# A nanobody against a DUF7793 domain protein

The target is a DUF7793 domain-containing protein from a Flavobacteriales bacterium: MSFQPRSIATRIATITLVRPGFLEQRYHPGERIDLPGFAENKRARLELTQGMPCVMLSIIPRDMDFDMEVTAVDHFGPERGQDTLRALAVVVHDSMAEMVTKLFFTYFPTVFRTQVFNQETEARRWLEQQLAEMRQEAGELGP

The starting binder is a nanobody (VHH): EVQLVESGGGLVQAGGSLRLSCVASGITIEDNYLAWYRQPPGNERDWVATIFDDITDYADSVKGRFTVSRDNAKNTLYLQMNSLEPEDTATYYCWDSNEQIWGQGTLVTVSS

This is the structural model for those sequences.
Amino acid sequence: MSFQPRSIATRIATITLVRPGFLEQRYHPGERIDLPGFAENKRARLELTQGMPCVMLSIIPRDMDFDMEVTAVDHFGPERGQDTLRALAVVVHDSMAEMVTKLFFTYFPTVFRTQVFNQETEARRWLEQQLAEMRQEAGELGP
Amino acid sequence: EVQLVESGGGLVQAGGSLRLSCVASGITIEDNYLAWYRQPPGNERDWVATIFDDITDYADSVKGRFTVSRDNAKNTLYLQMNSLEPEDTATYYCWDSNEQIWGQGTLVTVSS
Repeated sequence: MSFQPRSIATRIATITLVRPGFLEQRYHPGERIDLPGFAENKRARLELTQGMPCVMLSIIPRDMDFDMEVTAVDHFGPERGQDTLRALAVVVHDSMAEMVTKLFFTYFPTVFRTQVFNQETEARRWLEQQLAEMRQEAGELGP
Repeated sequence: EVQLVESGGGLVQAGGSLRLSCVASGITIEDNYLAWYRQPPGNERDWVATIFDDITDYADSVKGRFTVSRDNAKNTLYLQMNSLEPEDTATYYCWDSNEQIWGQGTLVTVSS
């Protein structure tokens, strides 16, 4: 199967399709995480995946600044038919990012699996399992 | 200067083996997401294998035949290729996702 790796840089993150079905979203240190940034990131993800199911690793570096409005709006909400995300692992590196992330998913549960980690290895191990389950489900459903 | 340099390519008969190396300089690869890609003649690059820490994954076409590994002390990524087939003929590249850099490539030619 032919595959070229692709990246899109947004204001707040670089989003890379690093192999079939696997996205990495690495937030840029020093930027403010806000709703316009999330909207730009979503457009980038949709462009990179073009409807293919995927898992995503999202890495939030230490000391990121958050616009707390990000916790008040369901930015994964009614666009499910266009968003093919099947699992999301969020790696956080401080207690603020952990609190903000967990609070958001408590109020806005997603239809895809979401988990928060403080170690990238654990997040990647979990995502590998999610990706394998996704591939098995696709094979069981057939063409 | 940040560089990835592949080596170990060459001509091999079908059924043979090669080990490719990718030596990194100017960065430390231990905590990085690393991959091997290949570009067959006249085609686009294809993903081959990925390694992060002890977690690996492979394209279906190479699973069971290829093994990715690394030696952190030598700052080197490896690809062990066994049971080579003519369809494995390609230029092989290493890639570091964290740094968004490619190596220059090493050619592997598998003859029947």

The site spans the target's N-terminal segment, a strand surface bearing Val18, Arg19 and Arg26, and a charged helix running from Glu120 to Arg135. The binder's CDR2 faces the helix, its CDR3 the strands, and its framework the N-terminal segment. Numbering is sequential along each chain, with no antibody scheme applied.

All structures and effects described here are computed predictions, plausible but untested by experiment.

## Trial 1: D57S

With D57S in place, the target is predicted to be engaged less well than by the starting design. Asp57 in CDR2 forms salt bridges with the target's Arg19 and Arg135, although it also lies near the target's Glu128. The serine variant has no reliable pose, suggesting that pairing with the arginines outweighs any repulsion from the glutamate. The starting design remains the current lead.

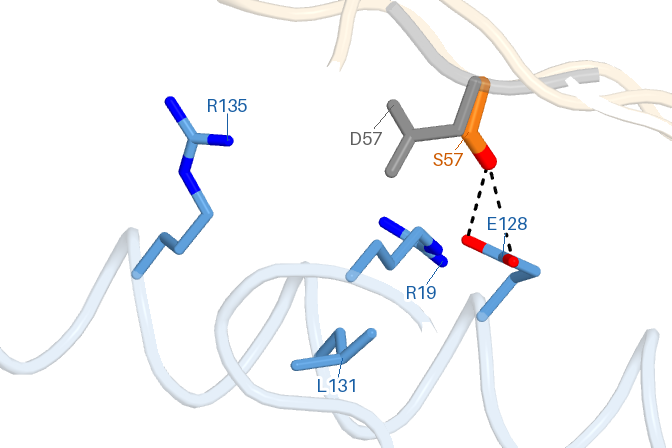
D57S with target residues Arg19, Glu128, Leu131 and Arg135, showing the old side chain in gray, the new in orange and the target's residues in blue. Dashes in these pictures mark polar contacts in a single prediction; only those that persist from model to model count as bonds in the text.

## Trial 2: N32H/N98R

In the presence of N32H/N98R, predicted binding appears enhanced. Position 32 in CDR1 makes no lasting contact as either residue. In CDR3, Asn98 only grazes the target's Arg26, and Arg98 brings a like charge close to it. These contacts do not explain the gain. Both mutations are carried forward.

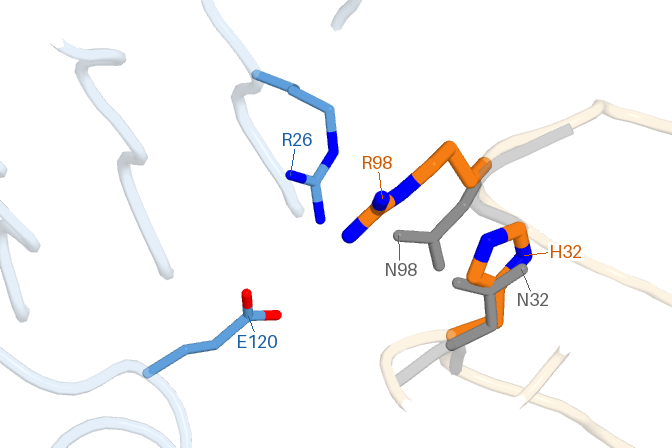
N98R and N32H with target residues Arg26 and Glu120.

## Trial 3: E30S/D31N/Y33Q

For E30S/D31N/Y33Q, the predicted direction of binding is upward. CDR1 positions 30 and 31 shed their negative charges but stay out of steady contact. Tyr33 lies against the target's Val18 and Arg124 and hydrogen-bonds to its Arg19. Gln33 gives up Val18, keeps the other contacts and adds a hydrogen bond to Arg124, while the binder's Gln100 loses its bond to the target's Ser7.

A flexible amide may suit these arginines, though its contribution is not isolated. All three mutations join the current lead.

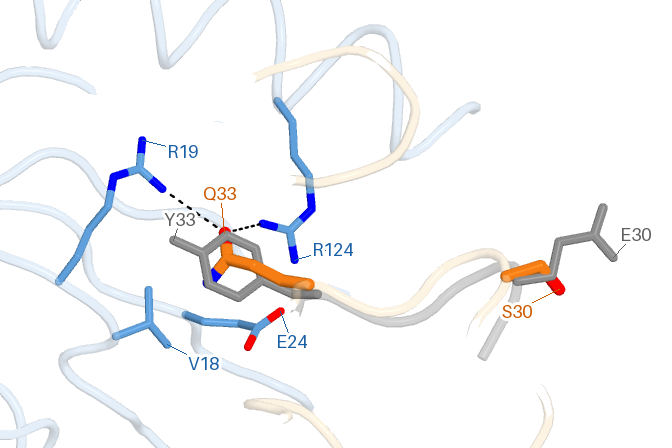
Y33Q and E30S with target residues Val18, Arg19, Glu24 and Arg124.

## Trial 4: I55L/D57T/W95L/R98L

Applied to this binder, I55L/D57T/W95L/R98L is predicted to be strongly detrimental. The mutations reshape Ile55, which rests on the target's helix, remove the Asp57 charge, and replace Trp95 and Arg98 in CDR3. No dependable pose emerges. Lost salt bridges probably contribute, but the causes cannot be separated, and the set is dropped.

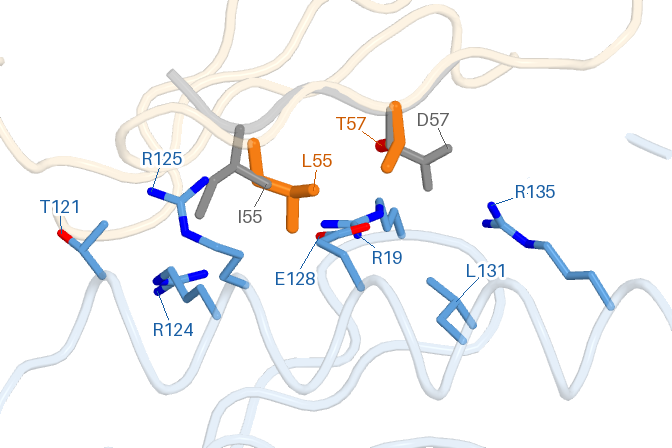
I55L and D57T, overlaid on the earlier pose, with target residues including Arg19, Arg124, Glu128 and Arg135.

## Trial 5: W95L

Relative to the current lead, W95L seems to strongly disfavor complex formation in the model. The binder's Trp95 covers the target's Pro5, Thr16 and Val18, and with leucine the placement becomes uncertain. Hydrophobicity alone is evidently insufficient: this arrangement may need a broad aromatic face. Trp95 stays.

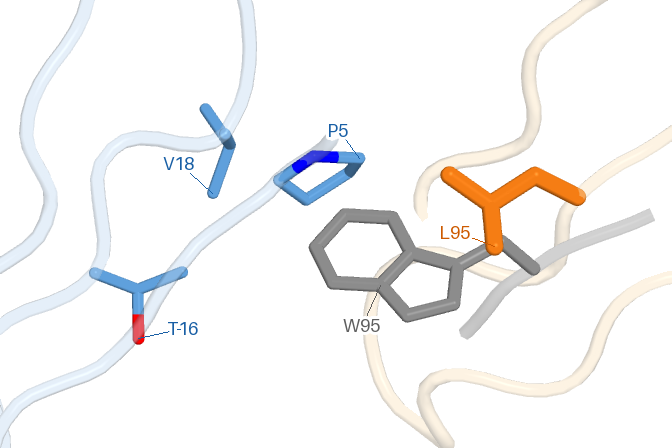
W95L with target residues Pro5, Thr16 and Val18.

## Trial 6: F52M

With F52M in place, modelled engagement is far poorer than with the current lead. Phe52 in CDR2 sits against the target's Glu120, Thr121 and Arg124, whereas Met52 meets its Arg125 and Glu128 in a shifted pose. The binder's Gln33 trades a hydrogen bond to target Arg19 for one to Glu128, and its Asp53 trades target Thr121 for a salt bridge with Arg125. Framework Asp46 loses its bond to the target's Phe3 backbone.

The ring probably helps hold the original pose, and here the new contacts do not appear to compensate. The mutation is dropped.

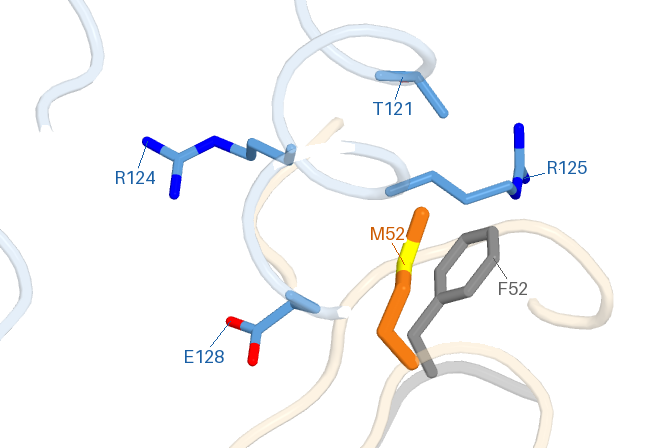
F52M, with the old binder overlaid on the new pose, beside target residues Thr121, Arg124, Arg125 and Glu128.

## Trial 7: F52L/S97N

In the presence of F52L/S97N, predicted binding appears greatly diminished. Leucine removes the binder's ring from the target helix, and asparagine replaces the CDR3 hydroxyl that hydrogen-bonds to the target's Glu24. The complex has no well-defined pose, and either mutation could be responsible. The current lead stands.

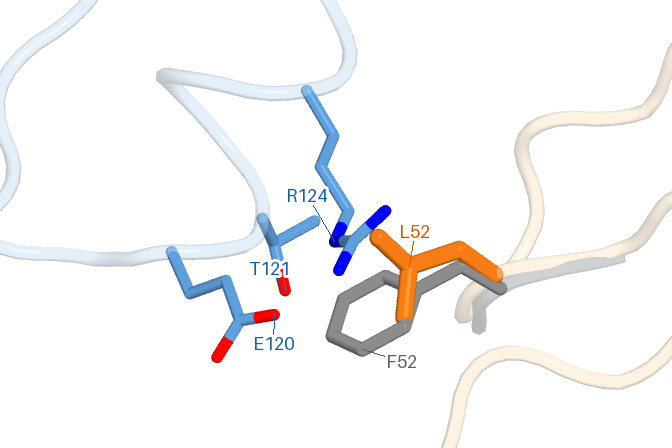
F52L, overlaid on the earlier pose, with target residues Glu120, Thr121 and Arg124.

## Trial 8: D54Y/I55Y/W95K

For D54Y/I55Y/W95K, the computed trend in binding is steeply downward. The binder's Asp54 can no longer pair with the target's Arg125, a bulky ring replaces Ile55 against the helix, and a charged lysine replaces Trp95 over a largely nonpolar patch. Each could contribute to the absence of a credible pose. None is kept.

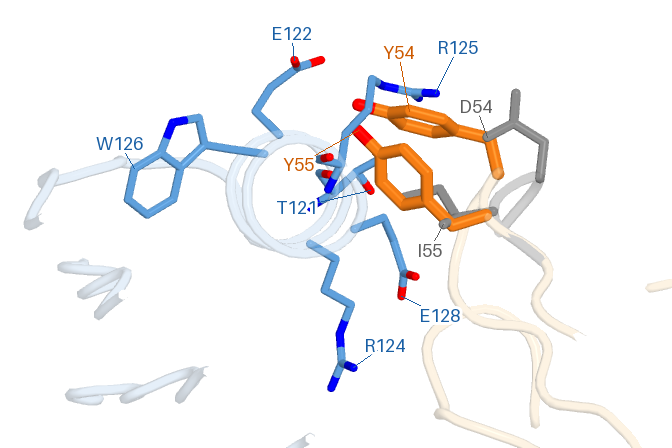
I55Y and D54Y, overlaid on the earlier pose, with target residues including Thr121, Arg124, Arg125 and Glu128.

## Trial 9: D54Y/D57W/W95I

D54Y/D57W/W95I is expected to be highly detrimental to binding. The binder loses the carboxylates that pair with the target's Arg125, Arg19 and Arg135, along with the ring at position 95. Aromatic residues can stack on arginine, but no settled pose forms here. The current lead is unchanged.

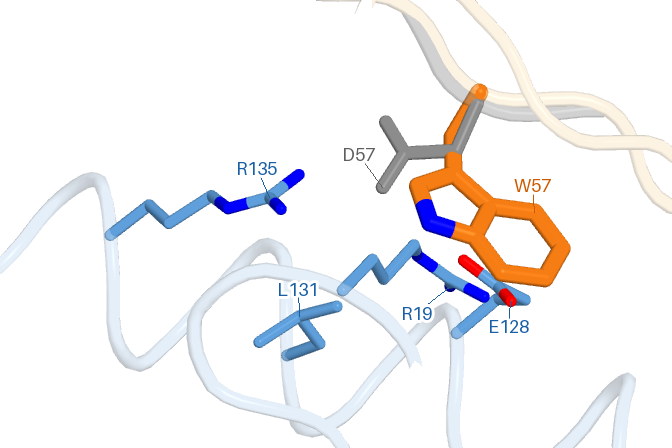
D57W, overlaid on the earlier pose, with target residues Arg19, Glu128, Leu131 and Arg135.

## Trial 10: F52A/D53I/S97G

Relative to the current lead, F52A/D53I/S97G is predicted to disfavor the complex heavily. Alanine strips most of the binder's Phe52 surface, isoleucine cannot reproduce the Asp53 hydrogen bond to target Thr121, and glycine lacks the hydroxyl that reaches target Glu24. These combined losses plausibly explain the unresolved pose. The variant is discarded.

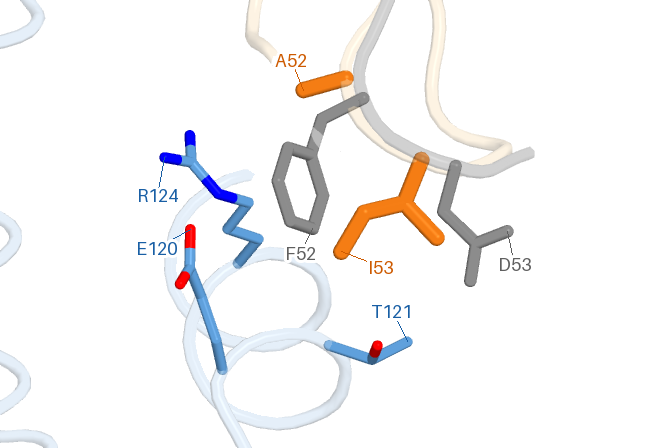
D53I and F52A with target residues Glu120, Thr121 and Arg124.

## Trial 11: F52L/I55H/W95F/R98H

With F52L/I55H/W95F/R98H in place, the target is predicted to be engaged better than by the current lead. The pose shifts. Leu52 lies against the target's Arg124 and Arg125, and His55 replaces the broad helix contact of isoleucine with packing and a hydrogen bond at target Glu128. Phe95 makes no persistent contact. Position 98 leaves the like-charged target Arg26 and, as histidine, settles on the helix at Glu120, Thr121 and Arg124.

The binder's Asn31 backbone, Gln33 and Asp46 gain hydrogen bonds to the target's Thr121, Glu128 and Ser2, respectively. Its Gln33 releases target Arg19, and its Tyr37 releases target Phe3 and the Val18 backbone.

F52L also occurs in the unfavorable trial 7, so its value probably depends on the accompanying residues. No single mutation can be credited, and all four are carried forward.

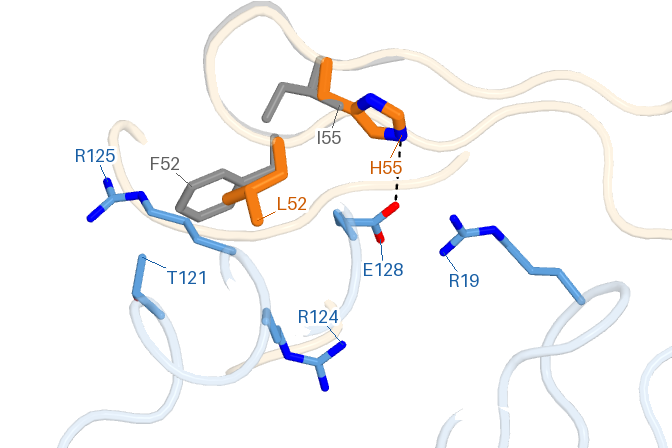
F52L and I55H, with the old binder overlaid on the new pose, beside target residues Arg19, Thr121, Arg124, Arg125 and Glu128.

## Trial 12: D57F/Q100V

In the presence of D57F/Q100V, modelled binding appears sharply diminished. The binder's Asp57 still bridges target Arg19 and Arg135 in the shifted pose, while its Gln100 rests on target Arg26. Both polar groups give way to hydrocarbon, and no trustworthy pose remains. The lost charge is a likely contributor, and neither mutation is retained.

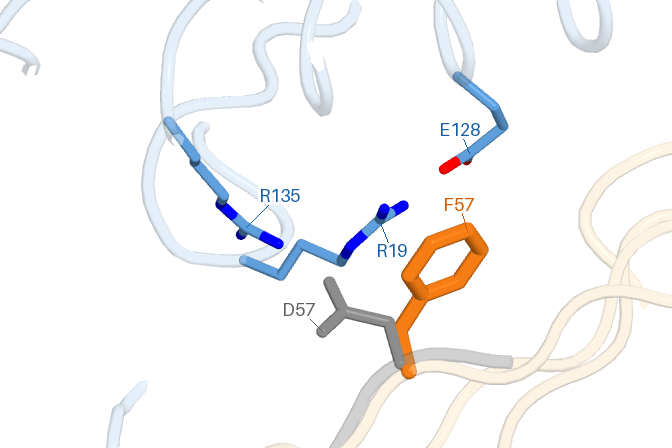
D57F, overlaid on the earlier pose, with target residues Arg19, Glu128 and Arg135.

## Trial 13: T50V/D53E/D57L/H98Y

For T50V/D53E/D57L/H98Y, predicted binding moves far downward. The binder's Thr50, against target Arg19, loses its hydroxyl, and its Asp53, now paired with target Arg125, is lengthened. Position 57 loses its charge, and a larger ring at 98 must fit against the helix. The pose becomes uncertain, with no cause isolated, and the current lead stands.

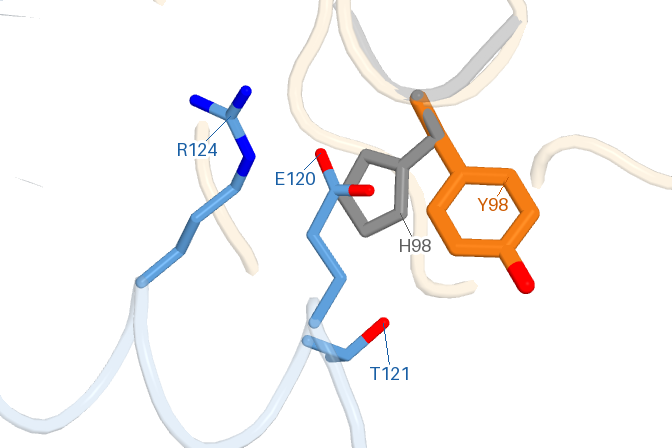
H98Y, overlaid on the earlier pose, with target residues Glu120, Thr121 and Arg124.

## Trial 14: D57P/S97Q

Applied to the current lead, D57P/S97Q is predicted to be very detrimental. No convincing pose is found. The binder's Ser97 now bonds to target Arg26 through its backbone, which glutamine could in principle also do. Proline at 57 removes the carboxylate and constrains the chain, making it the likelier cause. The pair is dropped.

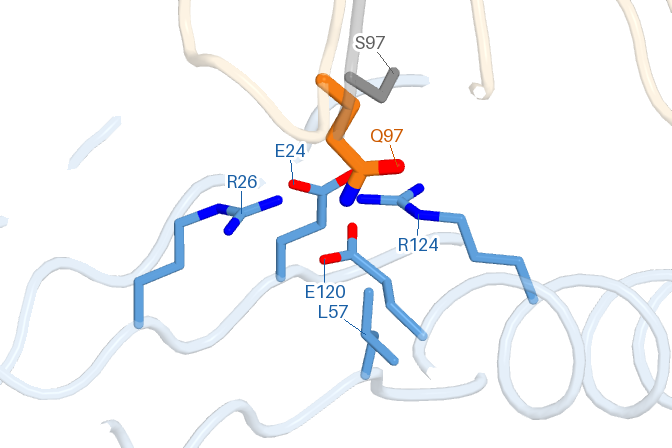
S97Q, overlaid on the earlier pose, with target residues including Glu24, Arg26, Glu120 and Arg124.

## Trial 15: L52D/D53N/D57E/Q100Y

Relative to the current lead, L52D/D53N/D57E/Q100Y seems to greatly disfavor the modelled complex. The binder's charge moves from position 53 to 52, displacing the leucine that lies on target Arg124 and Arg125. Glu57 keeps its charge on a longer arm, and tyrosine replaces Gln100 beside target Arg26. The lack of a reliable pose suggests that acidity near the arginines is not enough without the fit. None is kept.

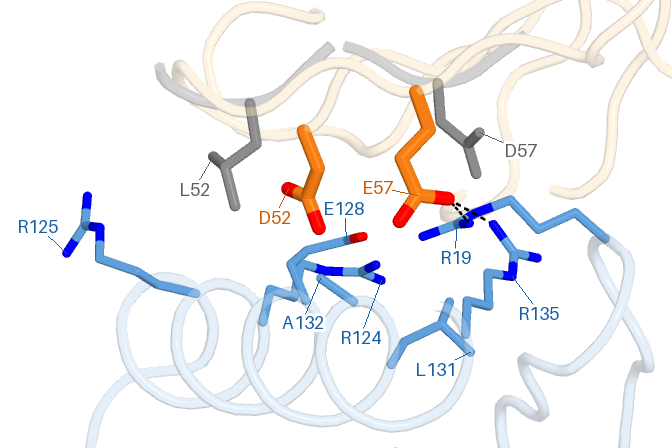
D57E and L52D with target residues including Arg19, Arg124, Arg125 and Arg135.

## Trial 16: T50L/D53L/H98E

With T50L/D53L/H98E in place, predicted engagement is much worse. The binder gains bulk beside target Arg19, forfeits the salt bridge to target Arg125, and places an acid at a position bordering target Glu120. Any of these might account for the poorly defined pose. The current lead is retained.

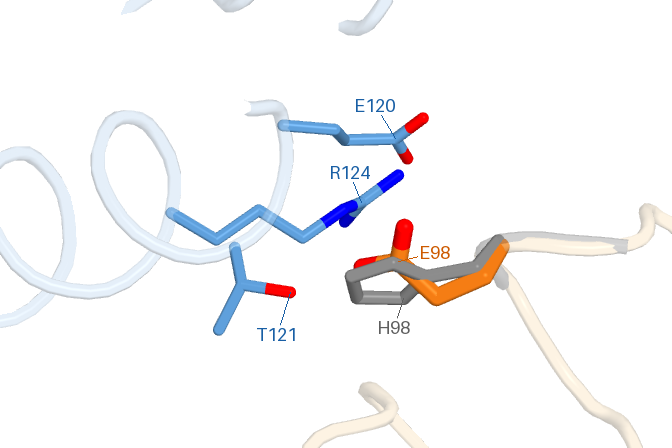
H98E, overlaid on the earlier pose, with target residues Glu120, Thr121 and Arg124.

## Trial 17: H98N

In the presence of H98N, computed binding appears enhanced. The binder's His98 lies on target Glu120, Thr121 and Arg124. Asn98 keeps the Glu120 contact, leaves Arg124 and hydrogen-bonds to Thr121, while framework Asp46 loses its bond to target Ser2. The compact amide probably suits the threonine better. The mutation is kept, restoring the starting residue in a new setting.

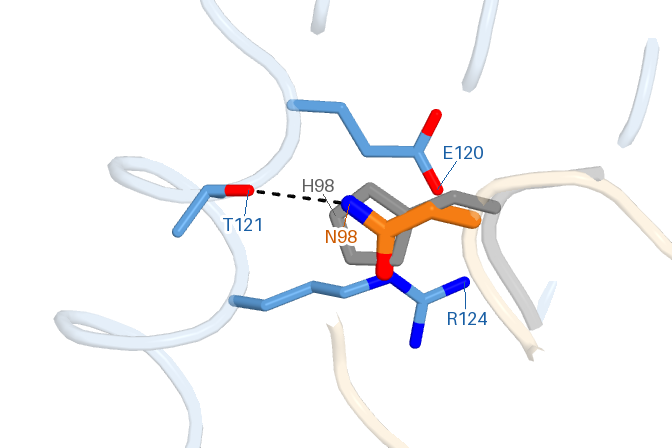
H98N with target residues Glu120, Thr121 and Arg124.

## What the predictions favor

The best design comes from trial 17 and carries E30S/D31N/N32H/Y33Q/F52L/I55H/W95F: EVQLVESGGGLVQAGGSLRLSCVASGITISNHQLAWYRQPPGNERDWVATILDDHTDYADSVKGRFTVSRDNAKNTLYLQMNSLEPEDTATYYCFDSNEQIWGQGTLVTVSS

Its interface is modelled with confidence, and it is predicted to bind far better than the starting design.

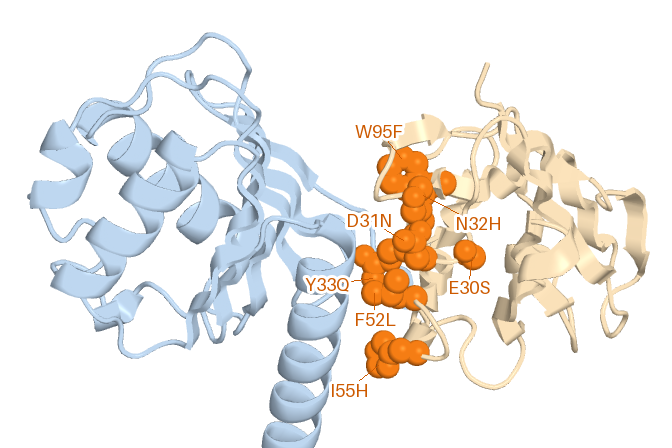
The final complex, with the target in pale blue, the binder in pale orange and side chains that differ from the start as orange spheres.

The predictions favor short acidic side chains facing the target's arginines: Asp57 for Arg19 and Arg135, and Asp53 for Arg125. Every variant replacing Asp57 fares worse, although only serine is tried alone.

Along the target's helix, they favor neutral amides and fitted packing. The binder's Gln33 bonds to Arg124 and Glu128, its Asn98 and Asn31 backbone to Thr121, and its Leu52 covers Arg124 and Arg125. The binder's Ser97 backbone and Gln100 meet target Arg26. Framework Tyr37, Glu44, Asp46, Trp47 and Ser61 hold the target's N-terminal segment, with Trp47 and CDR2 Thr50 also resting on target Arg19.

The predictions argue against stripping the binder's acids, placing nonaromatic residues at position 95, or changing Phe52 alone to methionine. Leu52 and Phe95 are favored only within the combination that shifts the pose, and are best carried over with it.